Engineer: The target is FAD assembly factor SdhE from Gammaproteobacteria: MTAKGKLVTLGKTLWRCRRGARELDALLHPYVKAYYEEFSVAQRVTLNQLLACPDPDLLDWFLNRTQPESPSLAVLVNDISQFNRRER

The starting antibody Fv, numbered sequentially along each chain, is: VH: QVQLPESGPRLVKPSETLSLTCSVSGESVTTGGVSWTWIRQHPGKGLEWIGNIFYLGLARYSPSLKTRLTISIDTSKNQFYLRLNSATAADTAVYYCARQKLSFGKNIPNYQIIDVWGQGTTVTVSS VL: DIVMTQSPLSLPVTPGEPASISCRSSQSLVLSNGNSYLDWYLQKPGQSPQLLIYLASNRASGVPDRFSGSGSGTYFTLKISRVEAEDVGVYYCMQNYATPYTFGQGTKVEIK

Structure prediction before any mutation:
């Protein structure tokens, strides 16, 4: 259990990006690899909250069907989506 | 009503830092789903998105300015800032602060729209 | 970066006549939800830009019915069915698909 306020390492966070859905792995892993080390503590906490969400919710968000109720998660989902549209 | 007055020096010498402040009123800079945004307009030319910041998130920068640009936020003063290092004549423009707000009706995910603009402030980088 | 190209760049009009402005993107602006992430702004003389149309075809609050947007993918059109004197200014399309968000060059609409 990663306690709030503790920094989760890049390696551990990348491991948590491995889901069961190839679409999610492809979206999450490159973003975390590119930006995680420059995140503040608050930003890392928000990302880890996203990674704790169920895969069906994540897929709905990234397929542009719905958005998170949490505004901070919604902005983060948008940022990840923007990164992936720009990368591919 | 949300208002976004820009302030800062109107004249900047080449090689110096261009610094602007956006003072947000009518809303907290910590409002969820909002990214606080800088846009500029060059003389006789169009609009250029410079970057934005979410108060819990990373600042995002236009690639053309990324190496010189810092956007920051001060939640206690309800302000956000633009710093552009090593100013040149090409940085002469009207600078706008703006609000990019997440999703309007119809449940439209992954959409932030620029819905409020400041009045703009002219910055001249004179040789 | 996505390049946005507007045509025409200058549009002299007679009041009461229709006007049409086109905007072309260097890549598709459509996401999997079917929406085209293209917005239109008007900057009236001496004013800040204001939103006219969002997601290609939706009028923003308070925008008159004479303004309409259409198109999808890479080609978009803003139409004014009957130009009024208050419609003068510079019209910009903007892609809201991917950062950096980019604007067209602007179309200056003026009374001839």
């Amino acid at each position: 259990m990663t306690a709030k306020g503790k920094l989760v390492t890049l390696g551990k966070t990348l491991w948590r990006c491995r889901r069961g859905a190839r679409e999610l792995d492809a979206l999450l892993h490159p973003y975390v690899k590119a930006y995680y080390e420059e995140f503040s503590v608050a930003q890392r906490v928000t990302l880890n909250q996203l990674l704790a969400c169920p895969d069906p919710d994540l897929l709905d968000w990234f397929l542009n069907r719905t958005q998170p109720e949490s505004p901070s998660l919604a902005v983060l989902v948008n940022d990840i989506s923007q990164f992936n549209r720009r990368e591919r | 009503q949300v208002q976004l007055p820009e302030s800062g020096p109107r004249l900047v010498k080449p090689s110096e830092t261009l610094s602007l402040t956006c003072s947000v009123s009518g809303e907290s800079v910590t409002t969820g789903g909002v990214s606080w945004t800088w846009i500029r307009q060059h003389p006789g030319k169009g609009l250029e998105w410079i970057g934005n910041i979410f108060y819990l998130g990373l600042a995002r920068y236009s690639p053309s300015l990324k190496t010189r640009l810092t956007i920051s936020i001060d939640t206690s003063k309800n302000q956000f800032y633009l710093r552009l290092n090593s100013a040149t004549a090409a940085d002469t423009a009207v600078y706008y602060c703006a609000r990019q707000k997440l999703s309007f009706g119809k449940n439209i995910p992954n959409y932030q729209i620029i819905d409020v603009w400041g009045q703009g402030t002219t910055v001249t980088v004179s040789s | 970066d996505i390049v946005m190209t507007q045509s025409p760049l200058s549009l002299p009009v007679t009041p009461g006549e229709p006007a049409s402005i086109s905007c072309r993107s260097s890549q598709s602006l459509v996401l999997s939800n079917g929406n085209s992430y293209l917005d239109w702004y008007l900057q009236k003389p001496g004013q800040s830009p204001q939103l006219l149309i969002y997601l290609a075809s939706n009028r923003a609050s308070g925008v008159p019915d004479r303004f309409s947007g259409s198109g999808s993918g890479t080609y978009f059109t803003l139409k004014i069915s009957r130009v009024e004197a208050e419609d003068v200014g510079v019209y910009y399309c903007m892609q809201n698909y991917a950062t950096p968000y980019t604007f067209g060059q602007g179309t200056k609409v003026e009374i001839k």

Analyst: All structures and binding changes here are computed predictions, with no measurement to confirm them.

Engineer: What happens with heavy L56W+R60T, both in CDR-H2?

Analyst: Predicted affinity is far lower, and the variant cannot be placed reliably on the target. Heavy L56 only grazes target A42, Q43 and S72, whereas heavy R60 forms a salt bridge to D79, hydrogen-bonds to Y31 and lies against Y35. Threonine lacks that reach and charge, and tryptophan may crowd its site, but either mutation could be responsible.

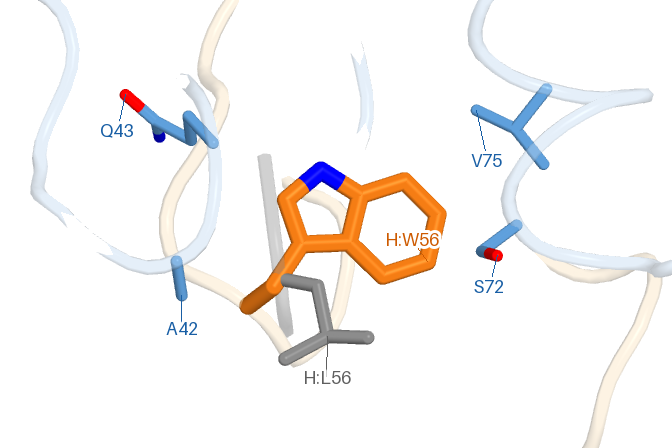
Heavy L56W is overlaid on the earlier design's pose, with the old side chain gray, the new one orange, and target A42, Q43, S72 and V75 blue. In every panel, a dashed line is a polar contact in that particular model; the description keeps to bonds found in a majority of the models.

Engineer: How about heavy S103H in CDR-H3 + light S32Y in CDR-L1?

Analyst: This pair has lower predicted affinity and an uncertain binding position. Heavy S103 merely brushes target Q67, while light S32 hydrogen-bonds to target N64 and the backbone of L63. A bulky tyrosine may not fit where serine makes those bonds, though the histidine could also contribute.

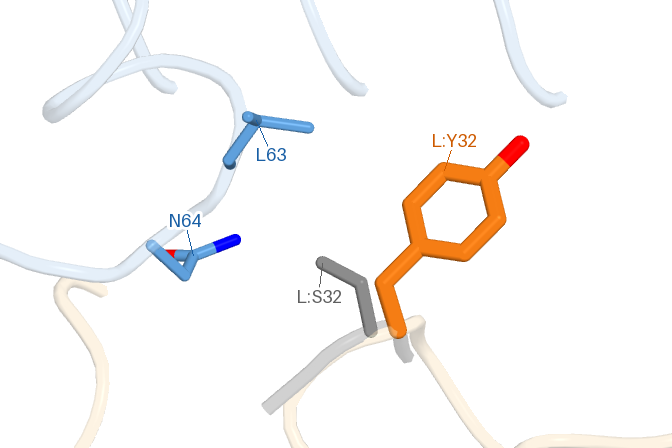
Light S32Y is shown with target L63 and N64.

Engineer: What does light Y97F do in CDR-L3?

Analyst: Predicted affinity is essentially unchanged. Both residues lean on target R85 and use their backbone to hydrogen-bond to Q82 and R85, so the hydroxyl appears dispensable. The starting design remains the incumbent.

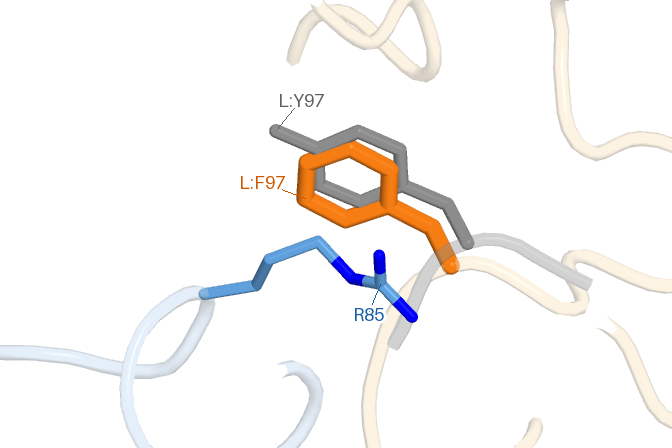
Light Y97F is shown beside target R85.

Engineer: And heavy F104Q+N110L, both in CDR-H3?

Analyst: Predicted affinity is higher, making this the incumbent. Heavy F104 has no lasting target contact, and glutamine only skims target Q67. Heavy N110 hydrogen-bonds to target N64 and the W61 backbone; leucine gives that up to nestle against Q67, V77 and N78.

Nearby, heavy L102 gains target V75 and N78, and the heavy S103 backbone bonds to Q67. Heavy P109 loses target N64 and T66, and heavy L58 loses F39. The loop seems to profit from closer nonpolar contact with the target helix, although neither mutation can be credited alone.

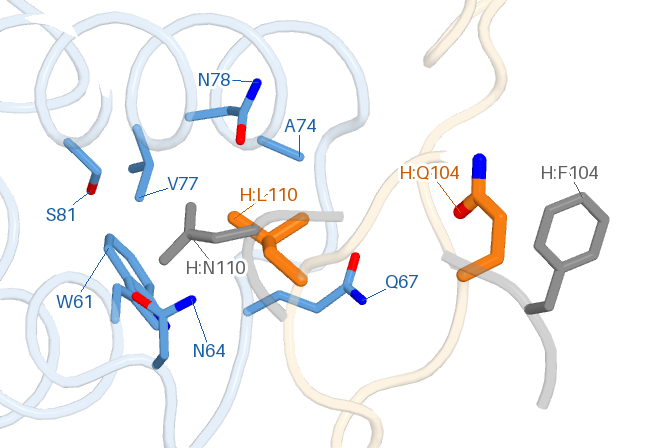
Heavy F104Q+N110L is shown with target residues including W61, N64, Q67, V77 and N78.

Engineer: What comes of heavy F54Y in CDR-H2?

Analyst: It gives higher predicted affinity and becomes the incumbent. The phenylalanine rests on target V75. Tyrosine keeps that contact, adds contact with S72 and hydrogen-bonds to it. A ring with a polar tip plausibly suits a helix face where valine and serine sit together.

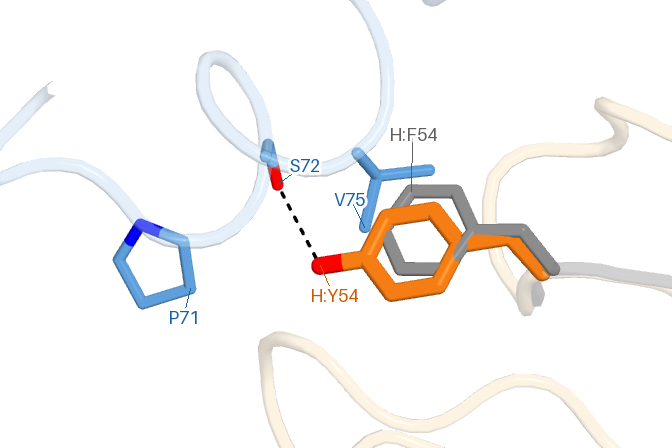
Heavy F54Y is shown with target P71, S72 and V75.

Engineer: How does heavy L56T + light L31N compare?

Analyst: Predicted affinity stays about level, so neither is kept. Heavy position 56 exchanges contact with target A42 for a backbone hydrogen bond to S40. In CDR-L1, light L31 lies against target R85, whereas asparagine only grazes it and N64. Heavy R60 also sits less snugly against target D79. The gains and losses may cancel.

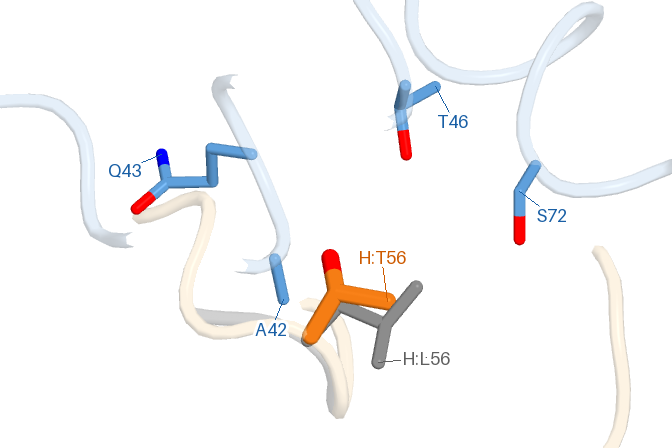
Heavy L56T is shown with target A42, Q43, T46 and S72.

Engineer: And heavy L56T by itself?

Analyst: There is no appreciable change in predicted affinity, and the incumbent stays. Threonine now keeps the contact with target A42 as well as making the backbone bond to S40, so a smaller polar residue seems acceptable here. The comparison also suggests that light L31N matters little alongside it.

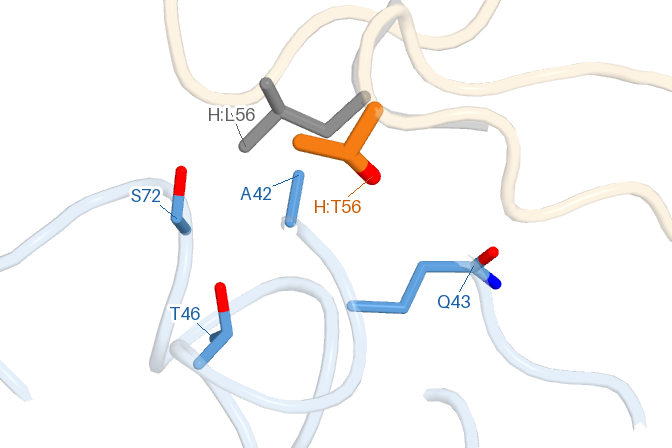
The single mutation heavy L56T is shown near target A42, Q43, T46 and S72.

Engineer: What about heavy G33A in CDR-H1 + light A98I in CDR-L3?

Analyst: Predicted affinity is higher, and both carry forward in the new incumbent. Heavy G33 hardly reaches target P71 and V75, but alanine's methyl group meets P71. Light A98 makes glancing contact with target Q82, R85 and R86, while isoleucine settles against both arginines, whose long stems offer nonpolar surface.

Each may fill a gap, though their shares are unknown. The gain comes despite heavy Y54 losing its hydrogen bond to target S72 and heavy R60 fitting less closely against D79.

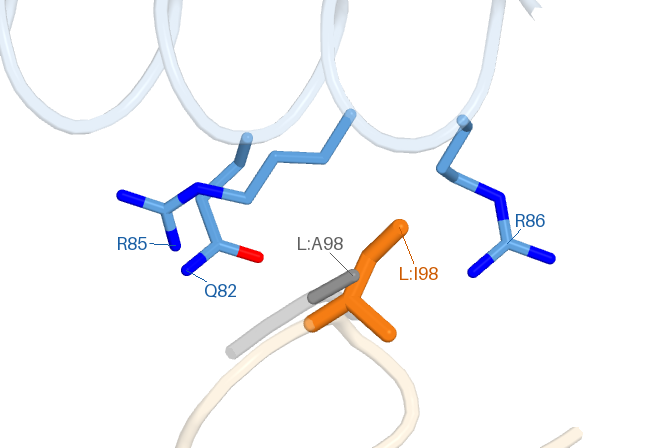
Light A98I is shown with target Q82, R85 and R86.

Engineer: How does heavy Y54L+L58T fare in CDR-H2?

Analyst: Here predicted affinity is lower. Leucine at heavy 54 keeps target V75 but loses S72. Threonine at heavy 58 trades leucine's contacts with target F39 and D79 for a hydrogen bond to Q43. Heavy A33 also leaves target P71, and heavy L56 loses its backbone bond to S40. Heavy L110 and light Y37 gain bonds to target N64, but these apparently cannot repay the lost contacts. Either smaller side chain could be the cause.

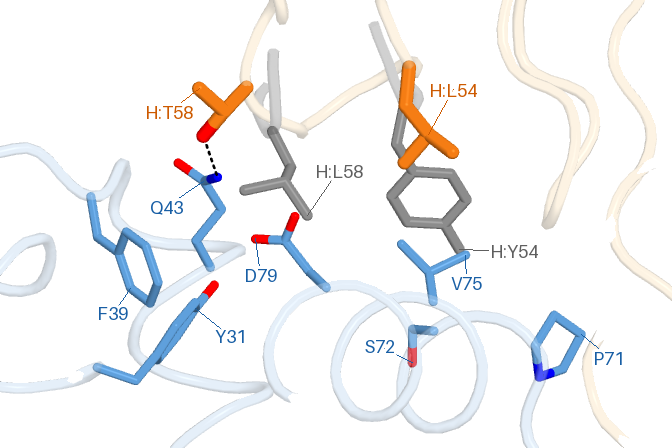
Heavy Y54L+L58T is shown with target residues including F39, Q43, S72, V75 and D79.

Engineer: What is the effect of heavy L102S + light Y97L?

Analyst: Predicted affinity is much lower, with no dependable model of the complex. In the incumbent, heavy L102 of CDR-H3 covers target A74, V75 and N78, and the light Y97 ring lies along target R85. Serine removes a hydrophobic side chain from the helix, and leucine replaces a flat ring with a branched shape. Both are plausible costs that this variant cannot separate.

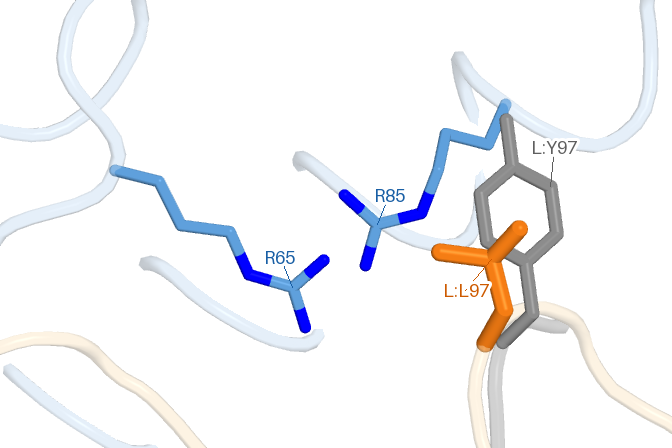
Light Y97L is shown with target R65 and R85.

Engineer: What does heavy L56F do alone?

Analyst: It leaves predicted affinity lower. Leucine touches target A42 and bonds through its backbone to S40; phenylalanine loses both and meets Q43 and V75 instead. Contacts between heavy A33 and target P71 and between heavy Y54 and target S72 disappear, as does the light Y101 hydrogen bond to target Q82. I infer that a large ring here disturbs its neighbours, which would also fit the tryptophan variant.

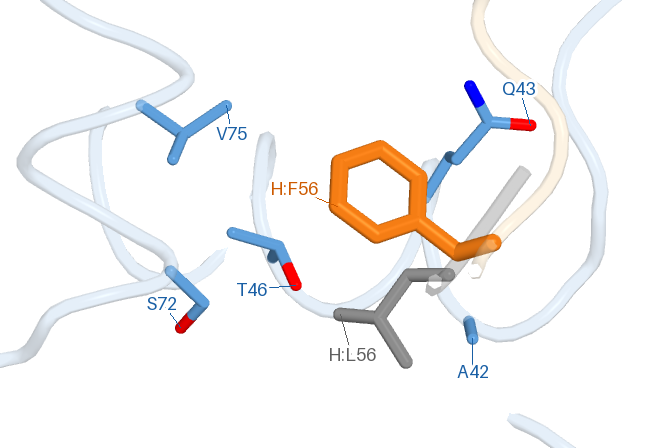
Heavy L56F is shown with target A42, Q43, T46, S72 and V75.

Engineer: What about light Y97F on the present incumbent?

Analyst: Predicted affinity again holds roughly steady. The backbone bond to target Q82 drops out this time, but the ring contact and backbone bond with R85 persist. The hydroxyl still seems to add little, and tyrosine stays.

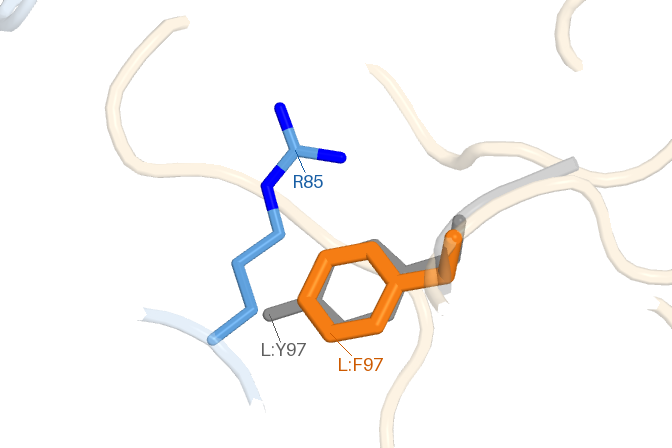
Light Y97F is shown against target R85.

Engineer: And heavy K106Y in CDR-H3?

Analyst: The variant roughly matches the incumbent in predicted affinity and is not adopted. Heavy K106 bonds backbone to backbone with target Q67, whereas tyrosine finds no consistent partner. Heavy S103 also loses a hydrogen bond to that glutamine. The contacts do not explain why these losses cost so little.

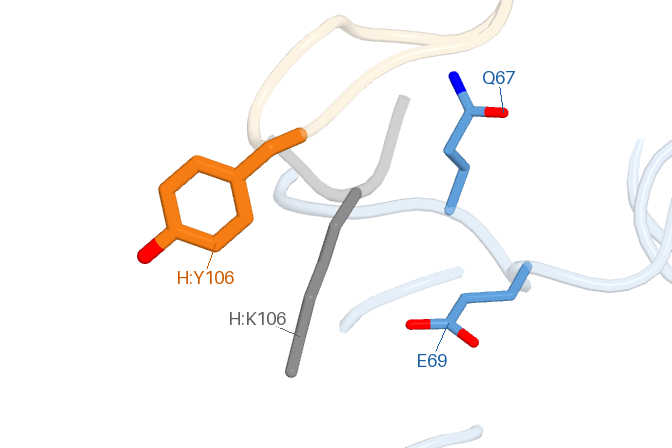
Heavy K106Y is shown with target Q67 and E69.

Engineer: How does light Y97W turn out?

Analyst: Predicted affinity is about the same, so tyrosine remains. Tryptophan keeps the ring contact and backbone bond with target R85 but loses the bond to Q82. Light L31 shifts from target R85 to N64, which also gains bonds from heavy L110 and light Y37. Light S32 loses its bond to target L63, and heavy S103 loses one to Q67. Any of these aromatic rings seems able to lie along the arginine.

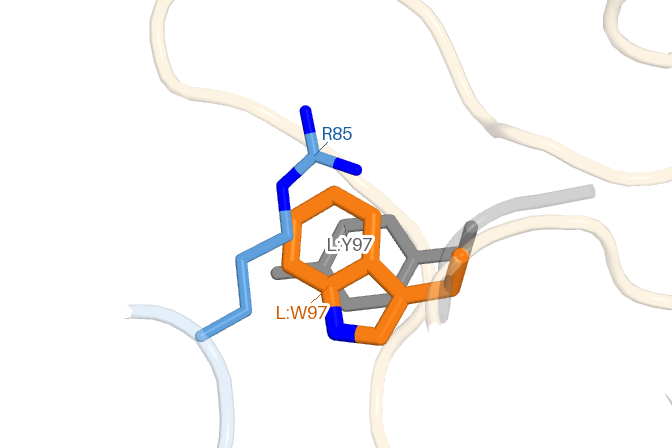
Light Y97W is shown next to target R85.

Engineer: What happens with light N96P in CDR-L3?

Analyst: It makes no real difference to predicted affinity and is not kept. Asparagine and proline both only skim target Q82. Heavy Q112 gains a hydrogen bond to target N78, while light T99 loses its backbone bond to R86, possibly an even trade.

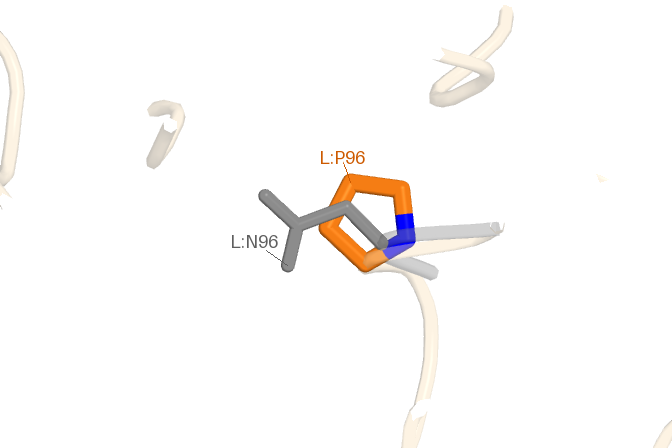
Light N96P is shown, with no target residue near enough to draw.

Engineer: And heavy L56I+L58Y?

Analyst: Predicted affinity is comparable, and the incumbent stands. Isoleucine preserves leucine's contacts with target S40 and A42 and adds Q43. Tyrosine retains target F39 and D79 and extends to Q43, V75 and L76. Heavy Y54 regains its bond to target S72. However, heavy A33 loses target P71, and light T99 and Y101 lose bonds to target R86 and Q82, respectively. Broader contact at CDR-H2 may be offset by a poorer fit elsewhere.

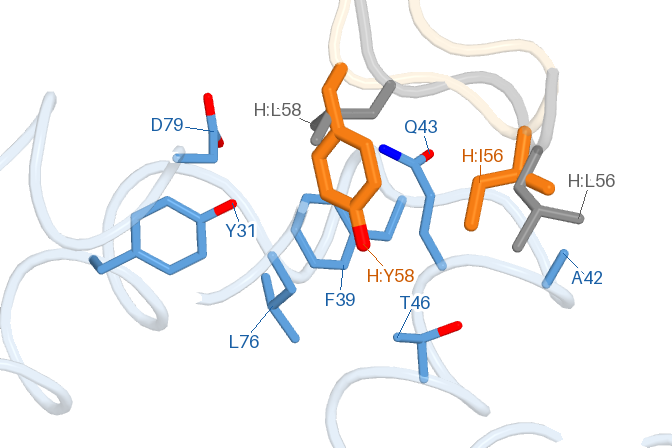
Heavy L56I+L58Y is shown with target residues including F39, A42, Q43, L76 and D79.

Engineer: Which design is best overall?

Analyst: The one with heavy G33A+F54Y+F104Q+N110L and light A98I. Its predicted affinity is far higher than the starting design's, and its interface is modelled with confidence. Its sequence is: VH: QVQLPESGPRLVKPSETLSLTCSVSGESVTTGAVSWTWIRQHPGKGLEWIGNIYYLGLARYSPSLKTRLTISIDTSKNQFYLRLNSATAADTAVYYCARQKLSQGKNIPLYQIIDVWGQGTTVTVSS VL: DIVMTQSPLSLPVTPGEPASISCRSSQSLVLSNGNSYLDWYLQKPGQSPQLLIYLASNRASGVPDRFSGSGSGTYFTLKISRVEAEDVGVYYCMQNYITPYTFGQGTKVEIK

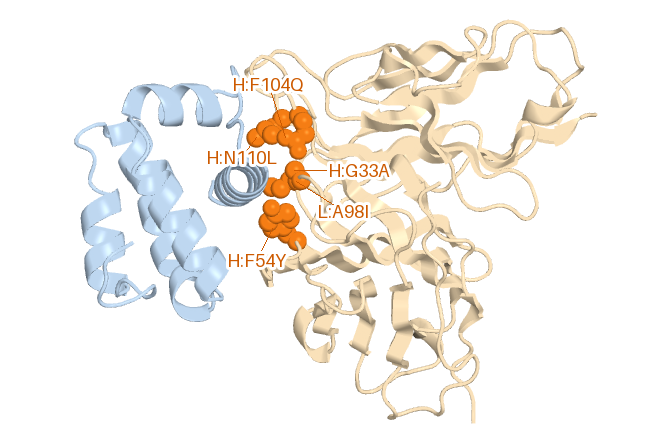
The whole final complex is shown with the target pale blue, the binder pale orange and the mutated side chains as orange spheres.

Engineer: So what does this target want from a binder?

Analyst: The predictions favor close, largely nonpolar coverage of the target helix from P71 to R86. That means alanine at heavy 33 against P71, tyrosine at heavy 54 against S72 and V75, and leucines at heavy 102 and 110 across A74, V75, V77 and N78. Target R85 and R86 suit an aromatic ring at light 97 and isoleucine at light 98. Among these, only heavy F54Y shows a gain in isolation.

Around that core, the best model keeps heavy R60 paired with target D79, heavy L58 against target F39, and a small polar light S32 at target L63 and N64. CDR-H3 hydrogen-bonds to target Q67, and CDR-L3 to Q82, R85 and R86.

The predictions argue against a large ring at heavy 56, where leucine, threonine and isoleucine appear acceptable. With less certainty, since the evidence comes from pairs, they discourage shrinking heavy 54, 58, 60 or 102, enlarging light 32 or heavy 103, and removing the ring at light 97.